Target: sulfur relay protein DsrH from Methanobacterium subterraneum.

Target sequence: MHIGLILTKSPSESGFKTFIDFAQLYISNNQISIYLVGNGIYGARKNYKNQDLETIFKNSRVHVYGNDLNARGIQDGQIKDGLTVFEHYDNLVMDIMENFDQVVSF

Starting binder: SDEKKEYIKALIESIELLAANVDLKNKSKKKKLKRAASDFIDFVENLFDDDDYDRGIEFLEAFYKRLEKEIKKIES

Backbone model:
């Protein structure tokens, strides 16, 4: 299956751990795409270190919403390598409607 | 604000109504669009936990426009 995971929570929020636990169950047997929006973009920061998250990101397609980075003063050089910054909300909407078999948000 | 919350409620209701009125001839596509609408509304409600109403409205409006397009494809 192609599973879309949408993360809106920062690493300090309980929803972040729920996201980690969920993603770990599915990355080995499914195609995973991750959208980091809202406070979820804090997981994309280079300075945030979490080995489980790194494993999840390496086995997933990861998108970070540029407007939410800009709203929080985070520049492209401050995010982890290998993540795609997207600028238009239609990217996520199109994936949800056309590409994802299941979508879970946190 | 209360005005934004009422607009959000109206947008959500419009999305749910539009998805519910999809042509029954293509039941598989109808089920997919209804699932997508439900999942999208759940996502936007998570944004509201952080009081990000303007972002949520932008996403809801984009989803509504896309849902209309997909329904036209089914009906044509």
């Amino acid at each position: 299956m192609h599973i879309g995971l949408i993360l809106t929570k920062s690493p300090s929020e309980s929803g972040f751990k729920t996201f980690i636990d969920f993603a770990q169950l599915y990355i080995s047997n499914n195609q995973i795409s991750i959208y980091l929006v809202g406070n979820g973009i804090y997981g994309a920061r280079k300075n945030y270190k979490n080995q489980d998250l790194e494993t999840i990101f390496k086995n997933s397609r990861v998108h970070v919403y540029g407007n939410d980075l800009n709203a929080r003063g985070i520049q492209d050089g401050q995010i982890k390598d290998g993540l795609t910054v997207f600028e238009h909300y239609d990217n996520l909407v199109m994936d949800i409607m056309e590409n994802f078999d299941q979508v879970v948000s946190f | 604000s209360d005005e934004k919350k009422e607009y959000i409620k109206a947008l959500i209701e419009s999305i749910e109504l539009l998805a519910a009125n999809v042509d029954l001839k293509n039941k598989s596509k109808k089920k997919k669009l209804k699932r997508a609408a439900s999942d999208f509304i759940d996502f936007v409600e998570n944004l509201f936990d952080d009081d990000d109403y303007d972002r949520g409205i932008e996403f809801l409006e984009a989803f509504y426009k896309r849902l209309e397009k997909e329904i036209k494809k089914i009906e044509s």

All structures and binding effects described here were computed, not measured.

## Variant 1

The Asp49Phe variant was built from the starting design and was predicted to be the weaker binder. Asp49, on binder helix 2, had formed a salt bridge with target Lys9, which phenylalanine cannot supply. The variant could not be placed reliably on the target, so that explanation remained tentative.

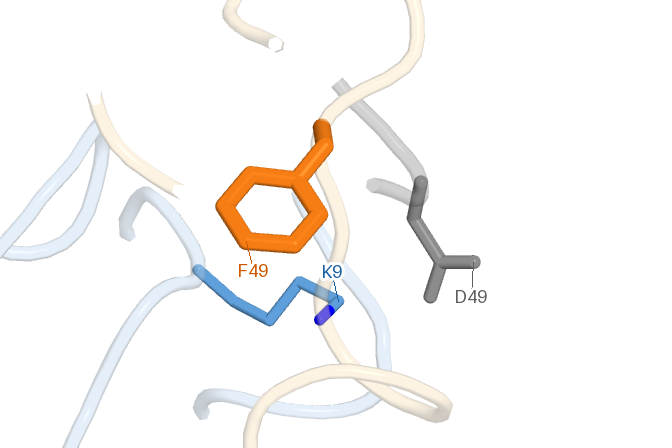
Asp49Phe overlaid on the earlier pose near target Lys9, with the old side chain gray, the new one orange and the target blue. In every panel, a dashed line is a polar contact in that particular model; the text follows the consensus of the predictions, so the two can differ.

## Variant 2

Following Arg35Val, Asp50Asn and Ala62Trp, the modelled complex was less stable. Binder Arg35 had hydrogen-bonded to the backbone of target Phe100, and Asp50 to target Asn39, while Ala62 lay against target Tyr89. No dependable pose emerged, and no single edit could be blamed.

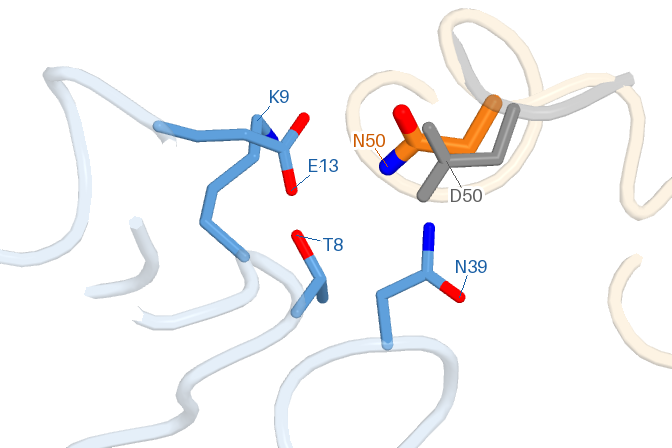
Asp50Asn overlaid on the earlier pose, with target Thr8, Lys9, Glu13 and Asn39.

## Variant 3

Next came Phe43Leu with Arg55Tyr, predicted to reduce binding. Binder Phe43 had rested on target Ile6, Thr8, Val37 and Leu92, and Arg55 had paired with target Asp68. Less nonpolar bulk or the lost charge may have mattered, but the new contacts were too uncertain to tell.

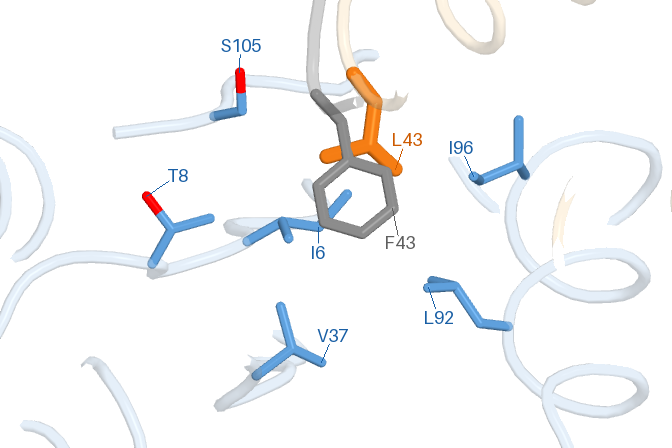
Phe43Leu among target Ile6, Thr8, Val37 and Leu92.

## Variant 4

For Asn46Val, the predicted call was no real difference. Valine kept the packing on target Thr8 but gave up contact with target Phe106 and a hydrogen bond to Ser105. Binder Asp49 and Asp50 also lost polar contacts, perhaps offset by Phe59 reaching target Leu92. The edit was not kept.

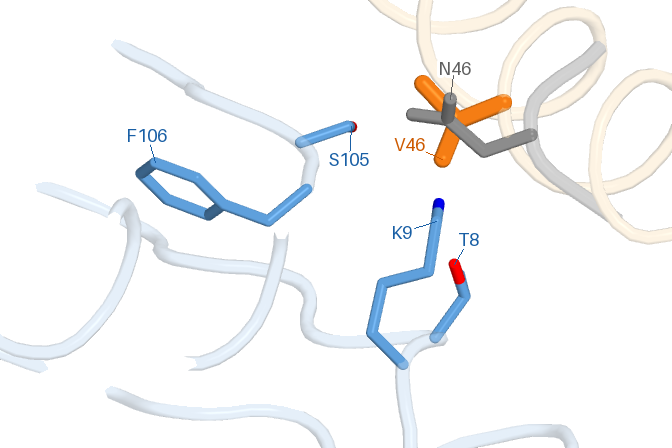
Asn46Val beside target Thr8, Lys9, Ser105 and Phe106.

## Variant 5

The computed outcome of Asp42Asn, Phe63Leu and Leu67Arg was a destabilized complex. Binder Asp42 had only grazed target Ser105, whereas Phe63 covered target Val93 and Met97, and Leu67 also met that methionine. Trimming a ring and adding charge plausibly suited this greasy patch poorly, though there was no trustworthy pose to check.

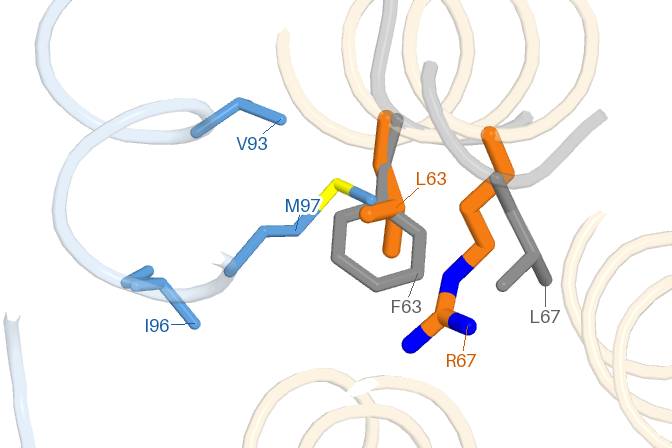
Phe63Leu and Leu67Arg near target Val93, Ile96 and Met97.

## Variant 6

When Leu67Asn was introduced into the running best, predicted binding held about steady. Asparagine still lay against target Met97, suggesting that this helix 3 position did not need leucine. Contacts elsewhere were both gained and lost, and the starting design stayed in place.

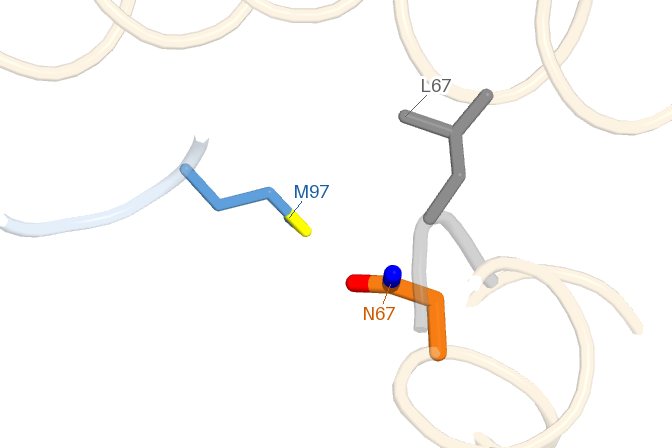
Leu67Asn beside target Met97.

## Variant 7

The variant with Phe43Leu and Phe59Val was predicted to be neither clearly stronger nor weaker. Of their old partners, binder Leu43 retained only target Ile6, and Val59 only target Tyr89. New hydrogen bonds, including binder Glu58 to target Tyr65, may have compensated for the thinner packing. Neither edit was kept.

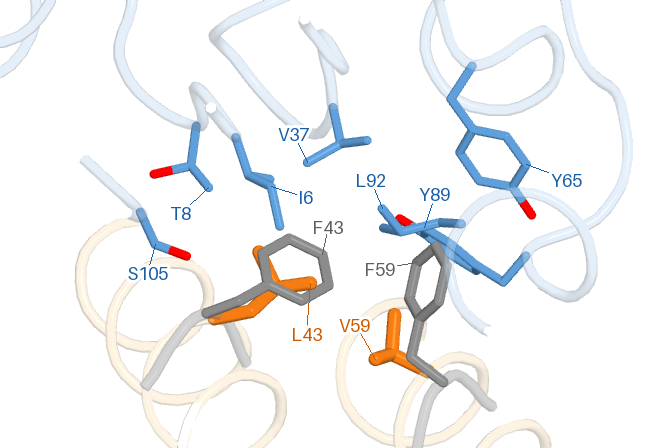
Phe43Leu and Phe59Val with target Ile6, Val37, Tyr65, Tyr89 and Leu92.

## Variant 8

Following Arg55Asn, the modelled complex was far more stable. Arginine, on binder helix 3, had made a salt bridge with target Asp68. Asparagine instead hydrogen-bonded to target Asp68 and Tyr89 and nestled against the Tyr65 and Tyr89 side chains, while binder Glu58 gained a hydrogen bond to target Tyr65. A short amide, able to donate and accept hydrogen bonds, apparently fitted better than a long cation. This became the running best.

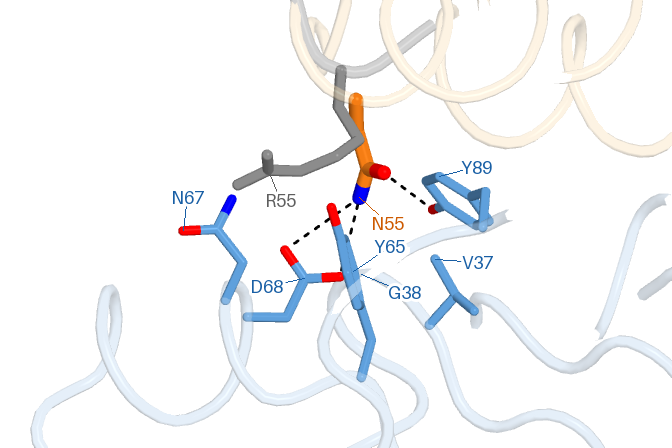
Arg55Asn among target Tyr65, Asp68 and Tyr89.

## Variant 9

Next came Asn55Met, predicted to reduce binding. Methionine touched target Tyr65 and Asp68 but lost the hydrogen bonds to Asp68 and Tyr89. Packing alone seemed a poor substitute for the amide's polar contacts.

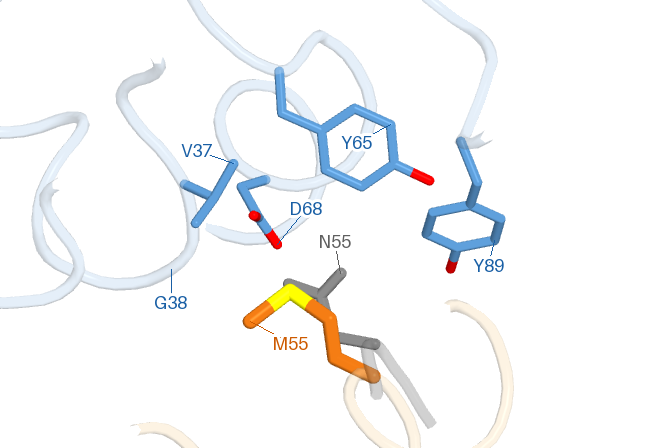
Asn55Met among target Tyr65, Asp68 and Tyr89.

## Variant 10

For Leu24Ile, Arg35Lys and Asn46Val, the predicted call was better. Binder loop residue 24 had no lasting target contact before or after. Lys35 moved its hydrogen bond from the backbone of target Phe100 to that of Asp101, and Val46 packed against target Thr8 and Ser105 without asparagine's hydrogen bonds. Asn46Val had been about neutral in the starting design, and the credit here could not be divided. All three were carried forward.

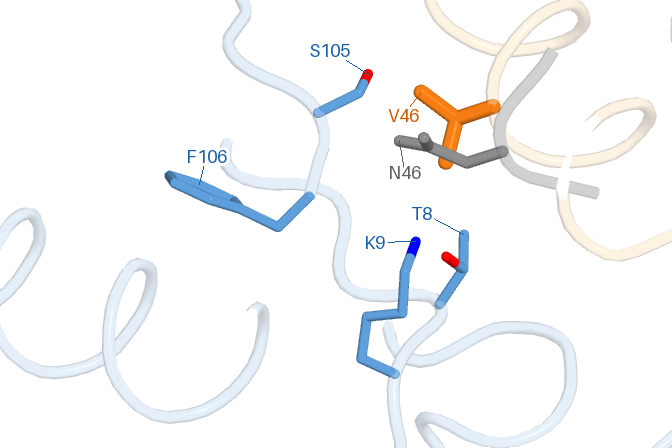
Asn46Val with target Thr8, Lys9, Ser105 and Phe106.

## Variant 11

The computed outcome of Phe43Leu with Ala62Ile was a destabilized complex. Binder Leu43 kept target Ile6 but exchanged Leu92 for Ser105. Ile62 reached target Tyr89, Asp90 and Val93, while binder Phe59 lost target Val37 and Tyr65. The added packing may have come at the expense of better aromatic contacts, although neither edit was isolated.

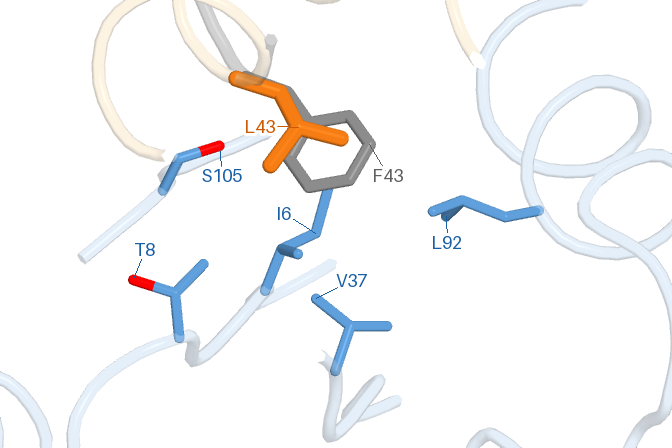
Phe43Leu near target Ile6, Val37, Leu92 and Ser105.

## Variant 12

When Asn55His was introduced into the running best, predicted binding declined sharply. Histidine preserved the hydrogen bond to target Asp68 and also packed against it, so the contacts did not explain so large a loss. The rigid ring may have fitted less well than the smaller amide.

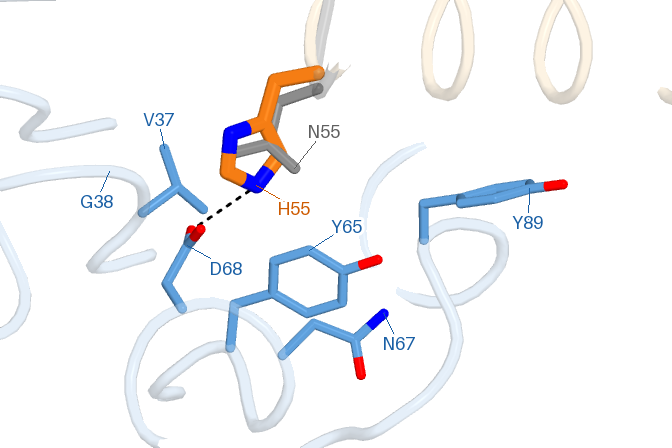
Asn55His among target Val37, Tyr65, Asp68 and Tyr89.

## Variant 13

The Ala36Leu variant, built from the running best, was predicted to be a far weaker binder. Binder Ala36 had sat against target Ile96 and Met97, and with leucine no reliable pose was found. The likely reading was that helix 2 approached the target too closely here to fit a bulky side chain.

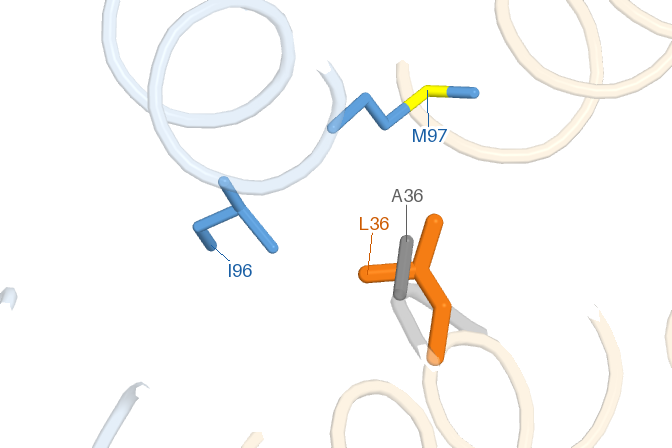
Ala36Leu beside target Ile96 and Met97.

## Variant 14

Following Ala37Val and Glu70Lys, the modelled complex was more stable. Binder residue 37 made no persistent target contact in either form. Glu70 had touched target Met97 while lying near the similarly charged Glu98, with which lysine now formed a salt bridge. Turning repulsion into attraction was the likelier cause, though it was not tested alone. Both edits were kept.

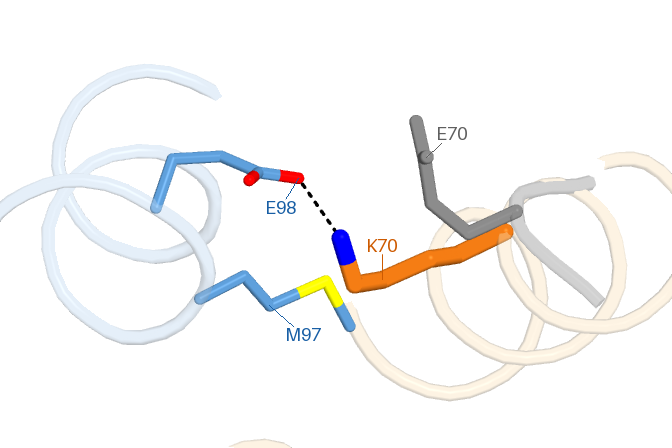
Glu70Lys beside target Met97 and Glu98.

## Variant 15

Next came Phe40Ala with Leu67Ala, predicted to enhance binding. Binder residue 40 lost its contact with target Ile96, and residue 67 only brushed target Met97 before and after. Meanwhile, binder Lys35 regained the backbone of target Asp101, Ala36 regained target Met97, and Phe43 regained target Tyr89. Removing bulk may have let the helices settle better. The pair joined the running best.

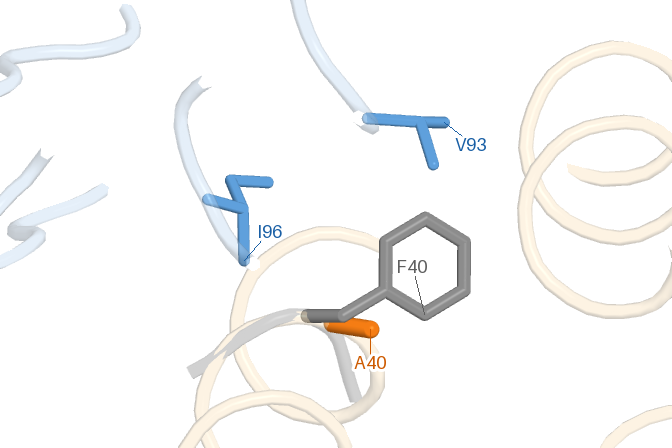
Phe40Ala near target Val93 and Ile96.

## Variant 16

For Lys32Glu, Leu33Glu and Asn55Leu, the predicted call was far worse. Binder Leu55 still lay against target Tyr65 and Tyr89 but lacked the hydrogen bonds to Asp68 and Tyr89. Binder Glu32 lost lysine's contact with target Glu98, and Glu33 came just within reach of target Met97. Both the missing bonds and the added negative charge could have contributed.

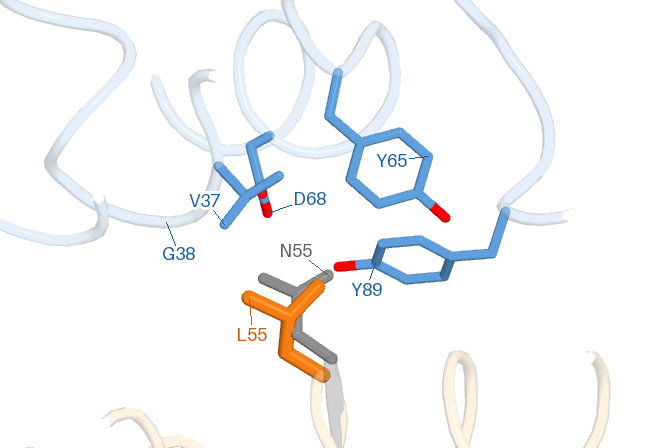
Asn55Leu among target Tyr65, Asp68 and Tyr89.

## Variant 17

The computed outcome of Lys32Arg, Leu33Asp and Leu47Met was a greatly destabilized complex. Binder Arg32 left target Glu98 and merely skimmed Met97, while Met47 loosened leucine's contact with target Thr8. Residue 33 had no steady target contact either way, but aspartate favors helices less than leucine and may have unsettled helix 2. These effects could not be separated.

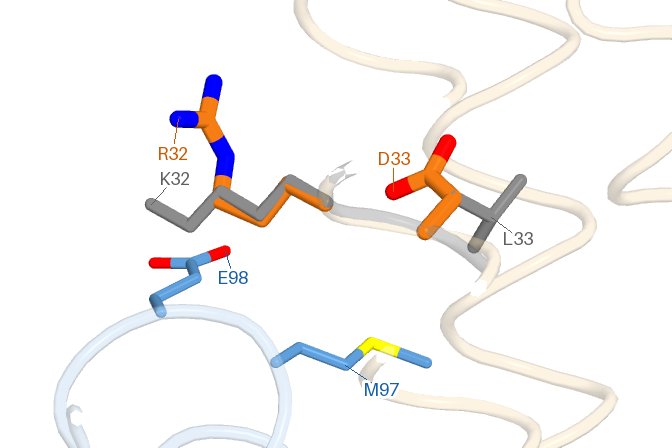
Lys32Arg and Leu33Asp with target Met97 and Glu98.

## The final design

The overall best was variant 15, predicted to bind far better than the start. It carried Leu24Ile, Arg35Lys, Ala37Val, Phe40Ala, Asn46Val, Arg55Asn, Leu67Ala and Glu70Lys, and its interface was modelled with confidence.

Final binder: SDEKKEYIKALIESIELLAANVDIKNKSKKKKLKKAVSDAIDFVEVLFDDDDYDNGIEFLEAFYKRAEKKIKKIES

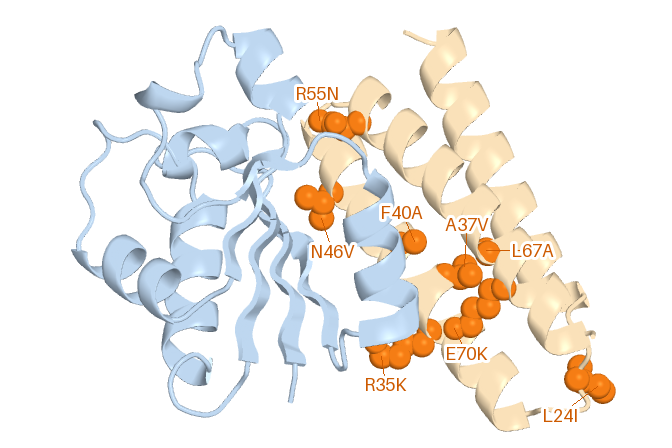
The final complex, with the target pale blue, the binder pale orange and side chains changed from the start as orange spheres.

## What this target wants

The predictions most clearly favored a compact amide at binder position 55, hydrogen-bonding to target Asp68 and Tyr89 beside Tyr65. Asparagine outperformed arginine, methionine and histidine in single edits.

Nonpolar packing carried much of the remaining modelled interface. Binder Phe43 covered target Ile6, Val37, Tyr89 and Leu92, while binder Phe59, Phe63 and Arg66 lined the target helix from Tyr89 to Met97. Binder Val46 and Leu47 met target Thr8. No variant that shrank those three phenylalanines improved, although each carried other edits. Small side chains were favored elsewhere: alanine over leucine at binder position 36, and alanines together at 40 and 67.

At the edge, the favored design placed binder Lys32 and Lys70 by target Glu98, and Lys35 on the backbone of target Asp101. The predictions argued against bulk at binder position 36 and against long, ring-bearing or nonpolar side chains at 55. Less firmly, because the edits came in groups, they also disfavored acidic residues at binder positions 32, 33 and 70.